The target is BbKI, a Kunitz-type serine protease inhibitor from Bauhinia bauhinioides.

Target sequence: SVVVDTNGQPVSNGADAYYLVPVSHGHAGLALAKIGNEAEPRAVVLDPHHRPGLPVRFESPLRINIIKESYFLNIKFGPSSSDSGVWDVIQQDPIGLAVKVTDTKSLLGPFKVEKEGEGYKIVYYPERGQTGLDIGLVHRNDKYYLAVKDGEPCVFKIRKATDE

Starting minibinder: SEEEDELDQMLAEAADKLAKKVKKIMEEKGIKKMKAKFYFEPEEGSPYVVEITIEADLEKNEFLIDIKIERKEDAEKKQ

Here is the predicted structure of the unmutated complex.
């Protein structure tokens, strides 16, 4: 099925940026945080004090202008020309399999966006042909980290960043 | 529909596998730009064949993938 934004319009393949607005957690926004003694903030978190948060782009190499639930995607922060904010899943104690930004984009990306309730969940596919792993929230040190939390997905509505 | 979503998923997975194969060949042979076409049946015994065209540019780390469904008769003329 076609992935739609909060206005019912198709989510674009790379052309537009979108806020991921959680259906819970008080409309907290995506942000980057440090884990431990990291030099730069690379972990993706939901921050209730940072609304609407950092917008993302969804990218597929398929020659199509829209995103469907069946597509493997890269998800990234930053402009379409940049690969410095590309999401990946990295083992990071004590969080677990945490969503973190990297400088390297995979060919089709390891993520899908799938309908869940009144919104969408993000699902991580470490290898093709395997069951995907839901991205949810891990609460540590007063932060909500995006991480693999199978069966407990964080559910987002997708709002186009240029709606206002 | 569920049937349309299942077809989309199969085609996306096929495209992913083929694009990775193209990338591997390009890296092994030092090819920086390549265009490749692949043909397969969407299901056994189908009168149709799927054509996947992959255009790759490793300098830009860019892949463009086009998927078409053709009758087998038409696909034979292109080989």
């Amino acid at each position: 099925s076609v992935v739609v934004d909060t206005n019912g319009q198709p989510v674009s393949n790379g052309a537009d940026a979108y806020y991921l607005v959680p259906v819970s957690h008080g409309h907290a926004g995506l942000a980057l945080a440090k884990i431990g003694n990291e030099a730069e903030p690379r972990a993706v978190v939901l921050d209730p004090h940072h609304r609407p948060g950092l917008p993302v782009r969804f990218e597929s190499p398929l020659r199509i202008n829209i995103i469907k639930e069946s597509y493997f995607l890269n998800i990234k922060f930053g402009p379409s020309s940049s690969d410095s904010g590309v999401w990946d899943v990295i083992q990071q104690d004590p969080i677990g399999l945490a969503v973190k930004v990297t400088d390297t984009k995979s060919l089709l990306g390891p993520f899908k966006v799938e309908k869940e309730g009144e919104g969408y969940k993000i699902v991580y596919y470490p290898e093709r042909g395997q069951t995907g792993l839901d991205i949810g929230l891990v609460h540590r040190n007063d932060k909500y980290y995006l991480a693999v939390k199978d069966g407990e997905p964080c559910v987002f509505k997708i709002r186009k960043a240029t709606d206002e | 529909s569920e049937e349309e979503d299942e077809l989309d998923q199969m085609l996306a997975e096929a495209a992913d596998k083929l694009a990775k194969k193209v990338k591997k060949i390009m890296e092994e042979k030092g090819i920086k730009k390549m265009k490749a076409k692949f043909y397969f049946e969407p299901e056994e015994g189908s009168p149709y064949v799927v054509e996947i065209t992959i255009e790759a540019d490793l300098e830009k780390n860019e892949f463009l993938i086009d998927i078409k469904i053709e009758r087998k008769e038409d696909a034979e003329k292109k080989q």

All structures and binding effects described here were predicted by computer, and none was measured in a laboratory.

The first variant carried D16V. In the starting design, which served as the initial reference, the binder's helix residue D16 lay against target L108 and formed a salt bridge with target R128. The mutant was expected to bind about as well as the reference, and the edit was set aside. Its placement on the target was uncertain, so contacts could not explain the tolerance.

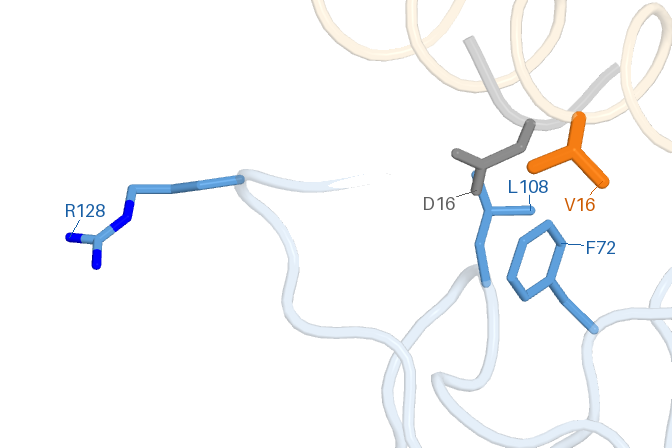
D16V near target F72, L108 and R128, with the old side chain in gray, the new one in orange and target residues in blue. Dashes in these pictures mark polar contacts in a single prediction; the discussion ignores those that don't recur across predictions.

M34Q changed a residue on the binder's first strand that had no consistent contact with the target. This variant was a slightly stronger binder in the predictions and became the reference. Q34 made no lasting contact either, but binder Q9 now met target S70, and binder D16 met target F72. Any benefit was probably indirect.

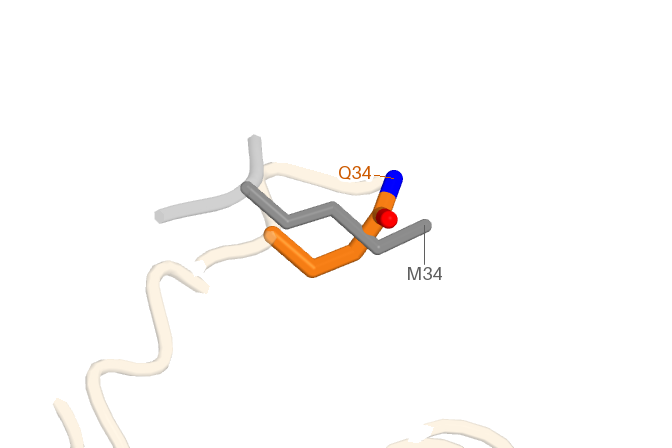
M34Q, with no target residue near enough to be drawn.

L64K replaced a leucine on the binder's third strand that rested against target R63. Next to the reference, the variant was predicted to bind worse and was dropped. No reliable bound arrangement emerged, though a positive lysine beside a positive arginine was a plausible liability.

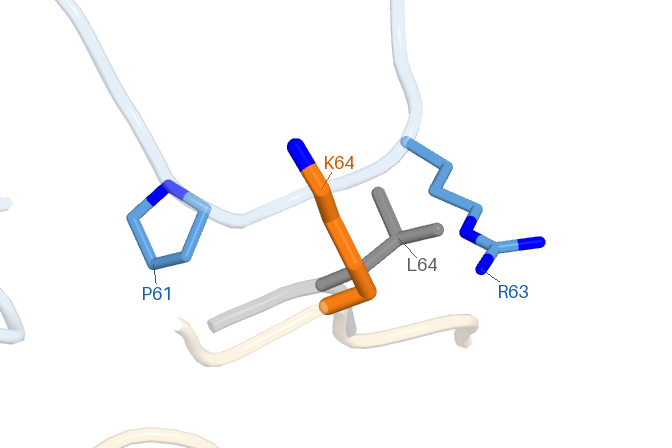
L64K beside target P61 and R63.

E13D, D16V and F63I came together. Binder E13 had formed a salt bridge with target K112, binder D16 had touched target F72 and paired with R128, and binder F63 had leaned on target L107. Against the reference, the edits were predicted to leave binding about unchanged, and they were not kept. On the target, the new aspartate only grazed F72, the valine touched R128, and the isoleucine reached P61 and L107. Binder E4 gained a salt bridge to target K68, and binder Q9 a hydrogen bond to target K112, perhaps offsetting the lost charge pairs.

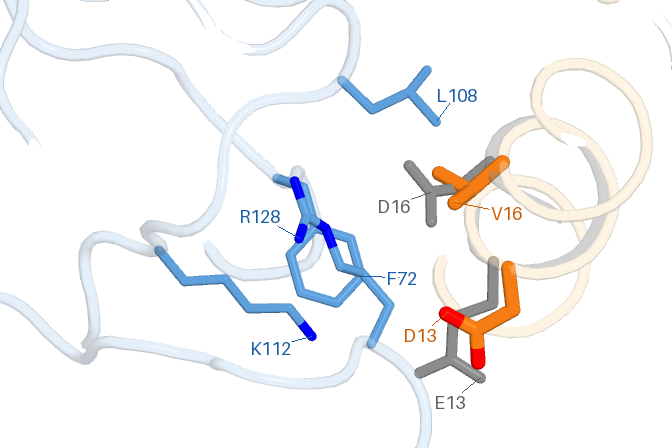
D16V and E13D with target F72, L108, K112 and R128.

A12M lengthened a binder helix residue that touched target Y71. Once the edit was made, the modelled interaction was strengthened, and this variant became the reference. M12 reached target L62 and F72 as well as Y71, and binder D8 gained a hydrogen bond to target S70, although some other helix contacts faded. The flexible, nonpolar methionine probably filled a hydrophobic patch that alanine was too short to cover.

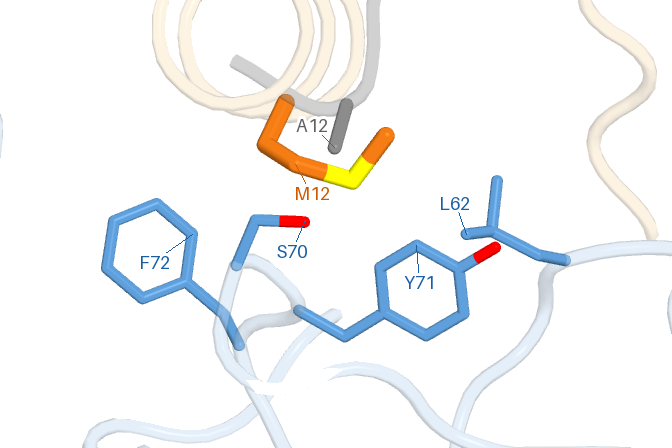
A12M with target L62, S70, Y71 and F72.

I65E put a charge on the third strand, where binder I65 made backbone hydrogen bonds with target P61 and R63 and nestled against P61 and L62. The mutant was expected to bind far less avidly than the reference and was discarded. It could not be placed with confidence. Burying a carboxylate against proline and leucine would likely cost hydration with little in return.

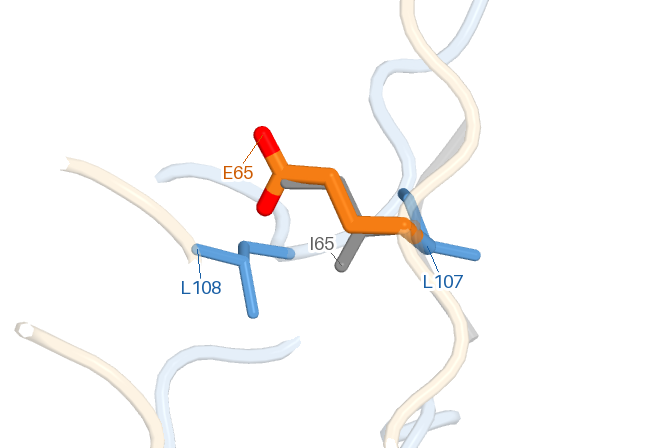
I65E near target L107 and L108, with the old binder overlaid on the new pose.

The next variant combined M12A, D16E and K21E. Binder M12 had covered target L62, Y71 and F72, binder D16 had engaged target L108 and R128, and binder K21 had no regular partner. This variant was computed to be a far weaker binder than the reference and was rejected. Its bound position was unresolved. Losing methionine plausibly contributed, but earlier designs had docked with alanine there, so the other edits may also have mattered.

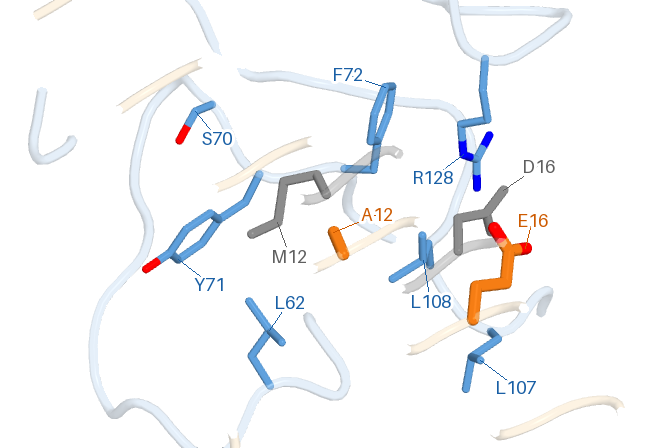
D16E and M12A among target residues including L62, Y71, F72 and R128.

D8S, Q9A and E55Y altered the binder's polar contacts: D8 had hydrogen-bonded to target S70, Q9 had brushed target K112, and E55, on the second strand, had formed a salt bridge with target R63. Next to the reference, the variant bound far worse in the predictions and was dropped. No dependable complex emerged. Removing two acids that faced polar and basic target residues was a possible cause, but no single edit could be blamed.

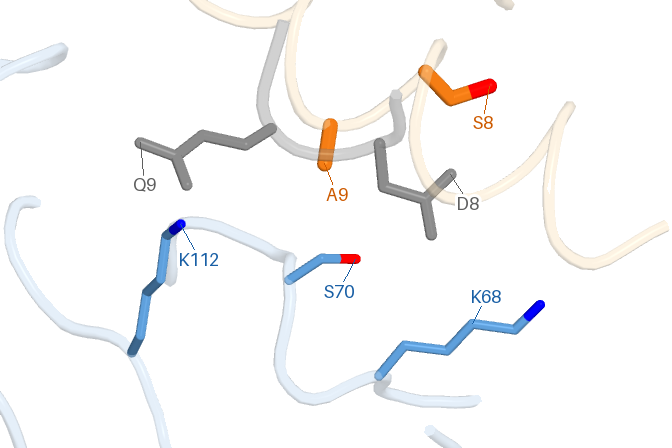
Q9A and D8S with target K68, S70 and K112.

L64K was then tried on the reference containing M12, where binder L64 still lay against target R63. The edit was predicted to make a poorer binder and was again left out. This time the lysine could be placed, and it only skimmed target P61 and R63, consistent with lost packing and possibly charge repulsion.

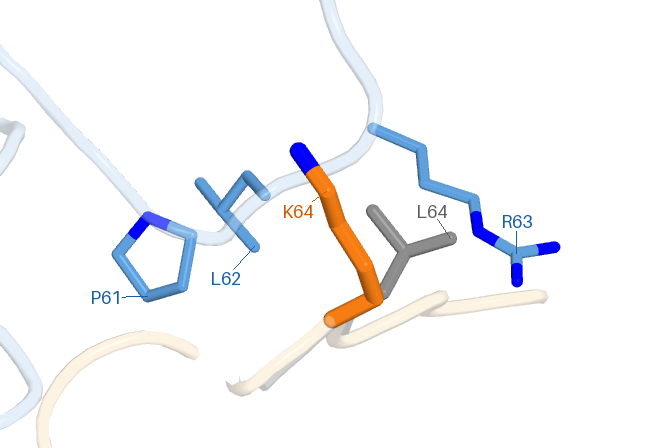
L64K with target P61, L62 and R63.

D8K, E13L and F63I followed. Binder D8 had bonded to target S70, and binder F63 had touched target L107. Binder E13 had rested on target F72 and R128 while hydrogen-bonding to the backbone of G129. Once the edits were made, the computed interaction was undermined, and the reference stood. The lysine found no stable partner, while the leucine touched target R128 and the isoleucine target L107. The binder shifted, gaining contacts near its N-terminus, but its M12 left target Y71 and F72 and its D16 lost the salt bridge to target R128. Those losses probably outweighed the gains.

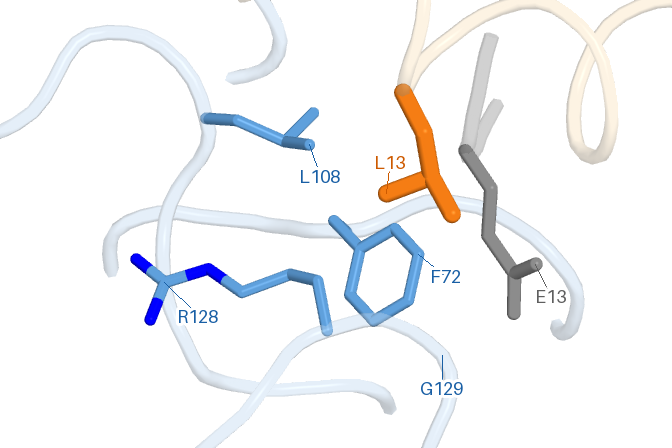
E13L with target F72, L108, R128 and G129.

Another variant joined E4D, F63L and I65M. Binder E4 had grazed target K68, binder F63 had met target L107, and binder I65 had lain along target P61 to R63. The mutant was expected to bind less avidly than the reference and was not kept. The shorter acid lost contact, the leucine added target P61, and the methionine kept the backbone bonds and added target L108. Despite new bonds to target S1, binder D8 lost its hydrogen bond to target S70, and binder D16 its salt bridge to target R128. Extra strand packing may have come at the helix's expense.

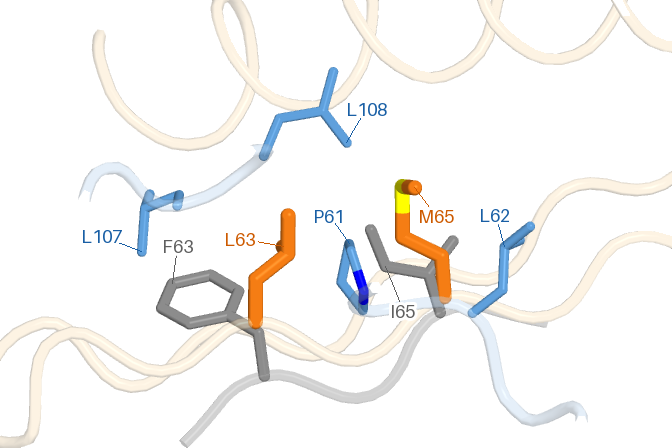
I65M and F63L with target P61, L62, L107 and L108.

Q9Y placed an aromatic ring where the binder's glutamine had lightly touched target K112. The variant was a weaker binder than the reference in the predictions and was set aside. Y9 lay against that lysine, while binder K17 moved close to the similarly charged target R128 and binder K20 ceased to crowd it. These mixed changes gave no clear explanation.

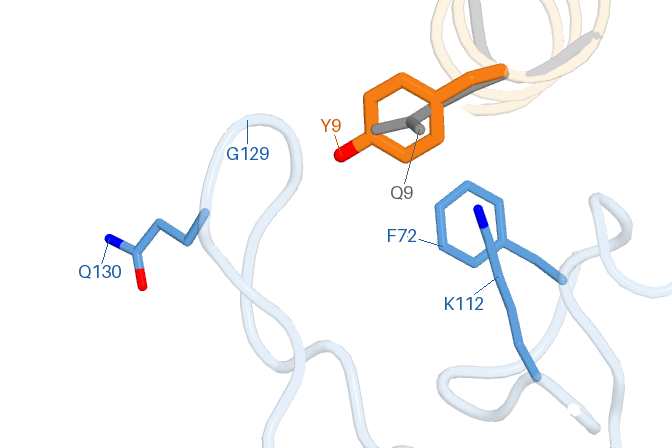
Q9Y with target F72, K112, G129 and Q130.

I65V trimmed one carbon from the binder side chain that sat against target P61 and L62. Next to the reference, the variant was predicted to bind far worse and was discarded. No trustworthy placement was found. Since valine is also nonpolar and branched, the site appeared to need isoleucine's particular size and shape.

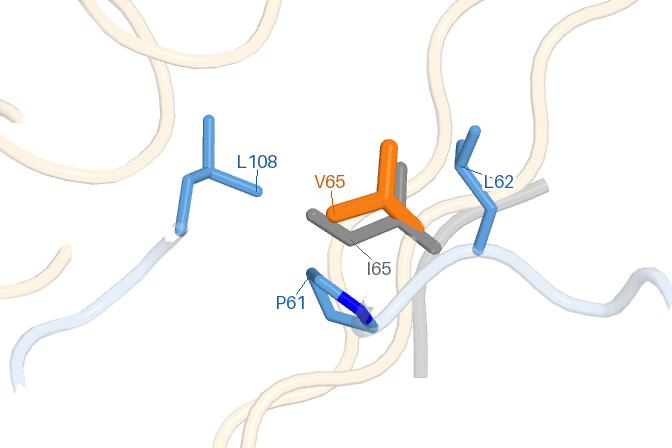
I65V with target P61, L62 and L108.

M12I, F63V and I67F reshaped three hydrophobic binder residues. On the target, the methionine had contacted L62, Y71 and F72, the phenylalanine L107, and the isoleucine L62. Against the reference, the edits were predicted to leave a far poorer binder, and none was retained. The complex was too uncertain to interpret, though the result suggested that nonpolar character could not substitute for fit.

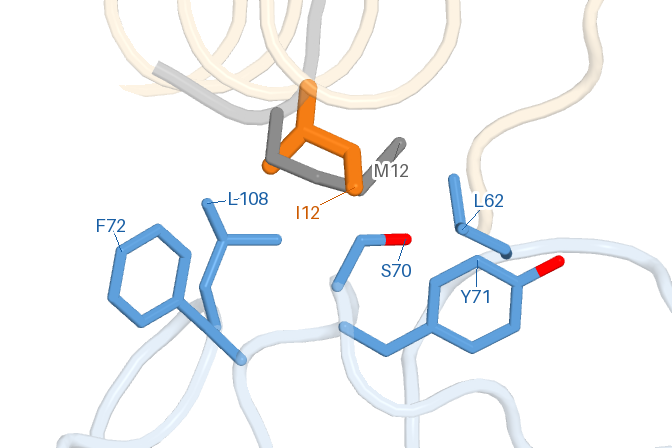
M12I with target L62, S70, Y71, F72 and L108.

L64Q put a neutral, polar side chain in place of the binder leucine touching target R63. Once it was made, the predicted interaction was weakened, so leucine stayed. Q64 still touched that arginine, but binder E55 lost its salt bridge to it, and the binder's own K68 brought a positive charge close by. With both lysine and glutamine disfavored, leucine's nonpolar contact with the arginine's stem seemed the likely advantage.

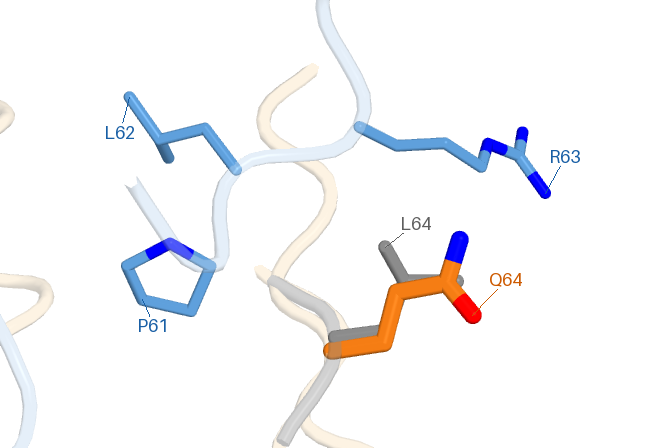
L64Q with target P61, L62 and R63.

E13N, K23I and F63L were applied together. Binder E13 had contacted target F72, R128 and G129, while binder K23 and F63 both rested on target L107. The mutant was expected to bind more avidly than the reference and replaced it. On the target, the asparagine only brushed F72, the isoleucine retained L107, and the leucine spanned P61, L107 and L108. Binder N61 gained a hydrogen bond to the backbone of target K105, although binder D8 lost its bond to target S70. A better nonpolar fit around target L107 and L108 was plausible, but no edit was isolated, and F63L had also appeared in a losing combination.

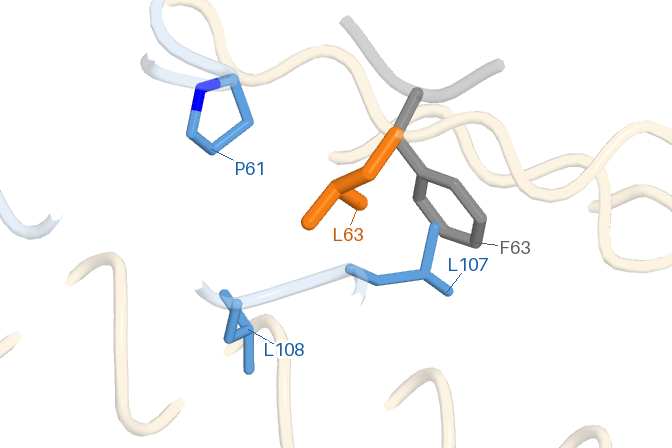
F63L with target P61, L107 and L108.

M26H changed a binder helix residue with no persistent target contact. In predicted binding, the variant was little different from the reference, which was retained. H26 also stayed off the target. Elsewhere, gains including a salt bridge from binder E4 to target K68 may have balanced the loss of binder D16's pairing with target R128 and binder N61's bond to target K105.

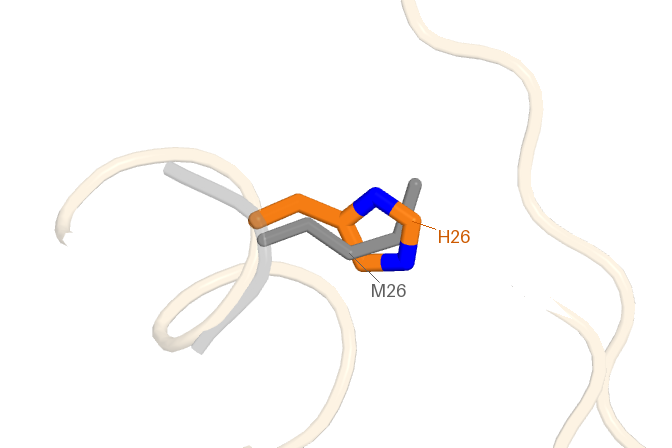
M26H, with no target residue within drawing range.

The best design overall carried A12M, E13N, K23I, M34Q and F63L. It was predicted to bind far better than the starting design, with moderate confidence in the modelled interface.

Final sequence: SEEEDELDQMLMNAADKLAKKVIKIMEEKGIKKQKAKFYFEPEEGSPYVVEITIEADLEKNELLIDIKIERKEDAEKKQ

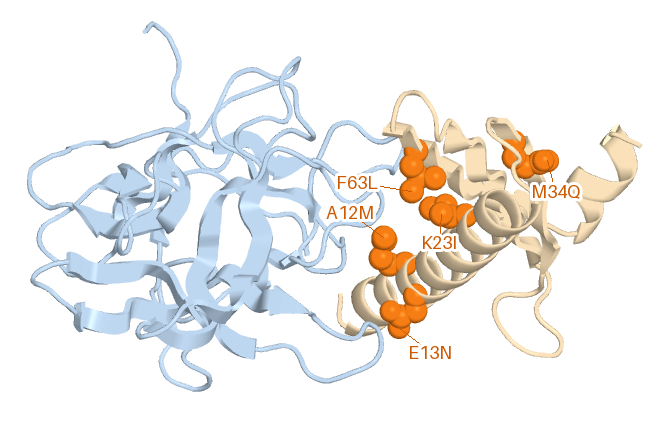
The final complex, with the target in pale blue, the binder in pale orange and side chains that differ from the start as orange spheres.

The predictions favored a binder that paired a strand with the backbone of the target's P61 to R63 loop and laid a helix across neighboring loops. On the binder's strand, they favored isoleucine at 65 against target P61 and L62, supported by binder I67, and leucine at 64 against target R63. On the helix, methionine at 12 suited the patch around target L62 and Y71. Aliphatic side chains at binder 23 and 63 covered the region around target L107, though they were favored only as a set with E13N.

Around this core, binder acids met target bases: D8 with K68, D16 with R128, and E55 and D66 with R63, although D16 could become valine at little predicted cost. The predictions argued against shrinking or charging binder I65, making L64 polar, placing tyrosine at 9, and combinations that removed M12 or D8. Added contacts alone did not ensure better predicted binding.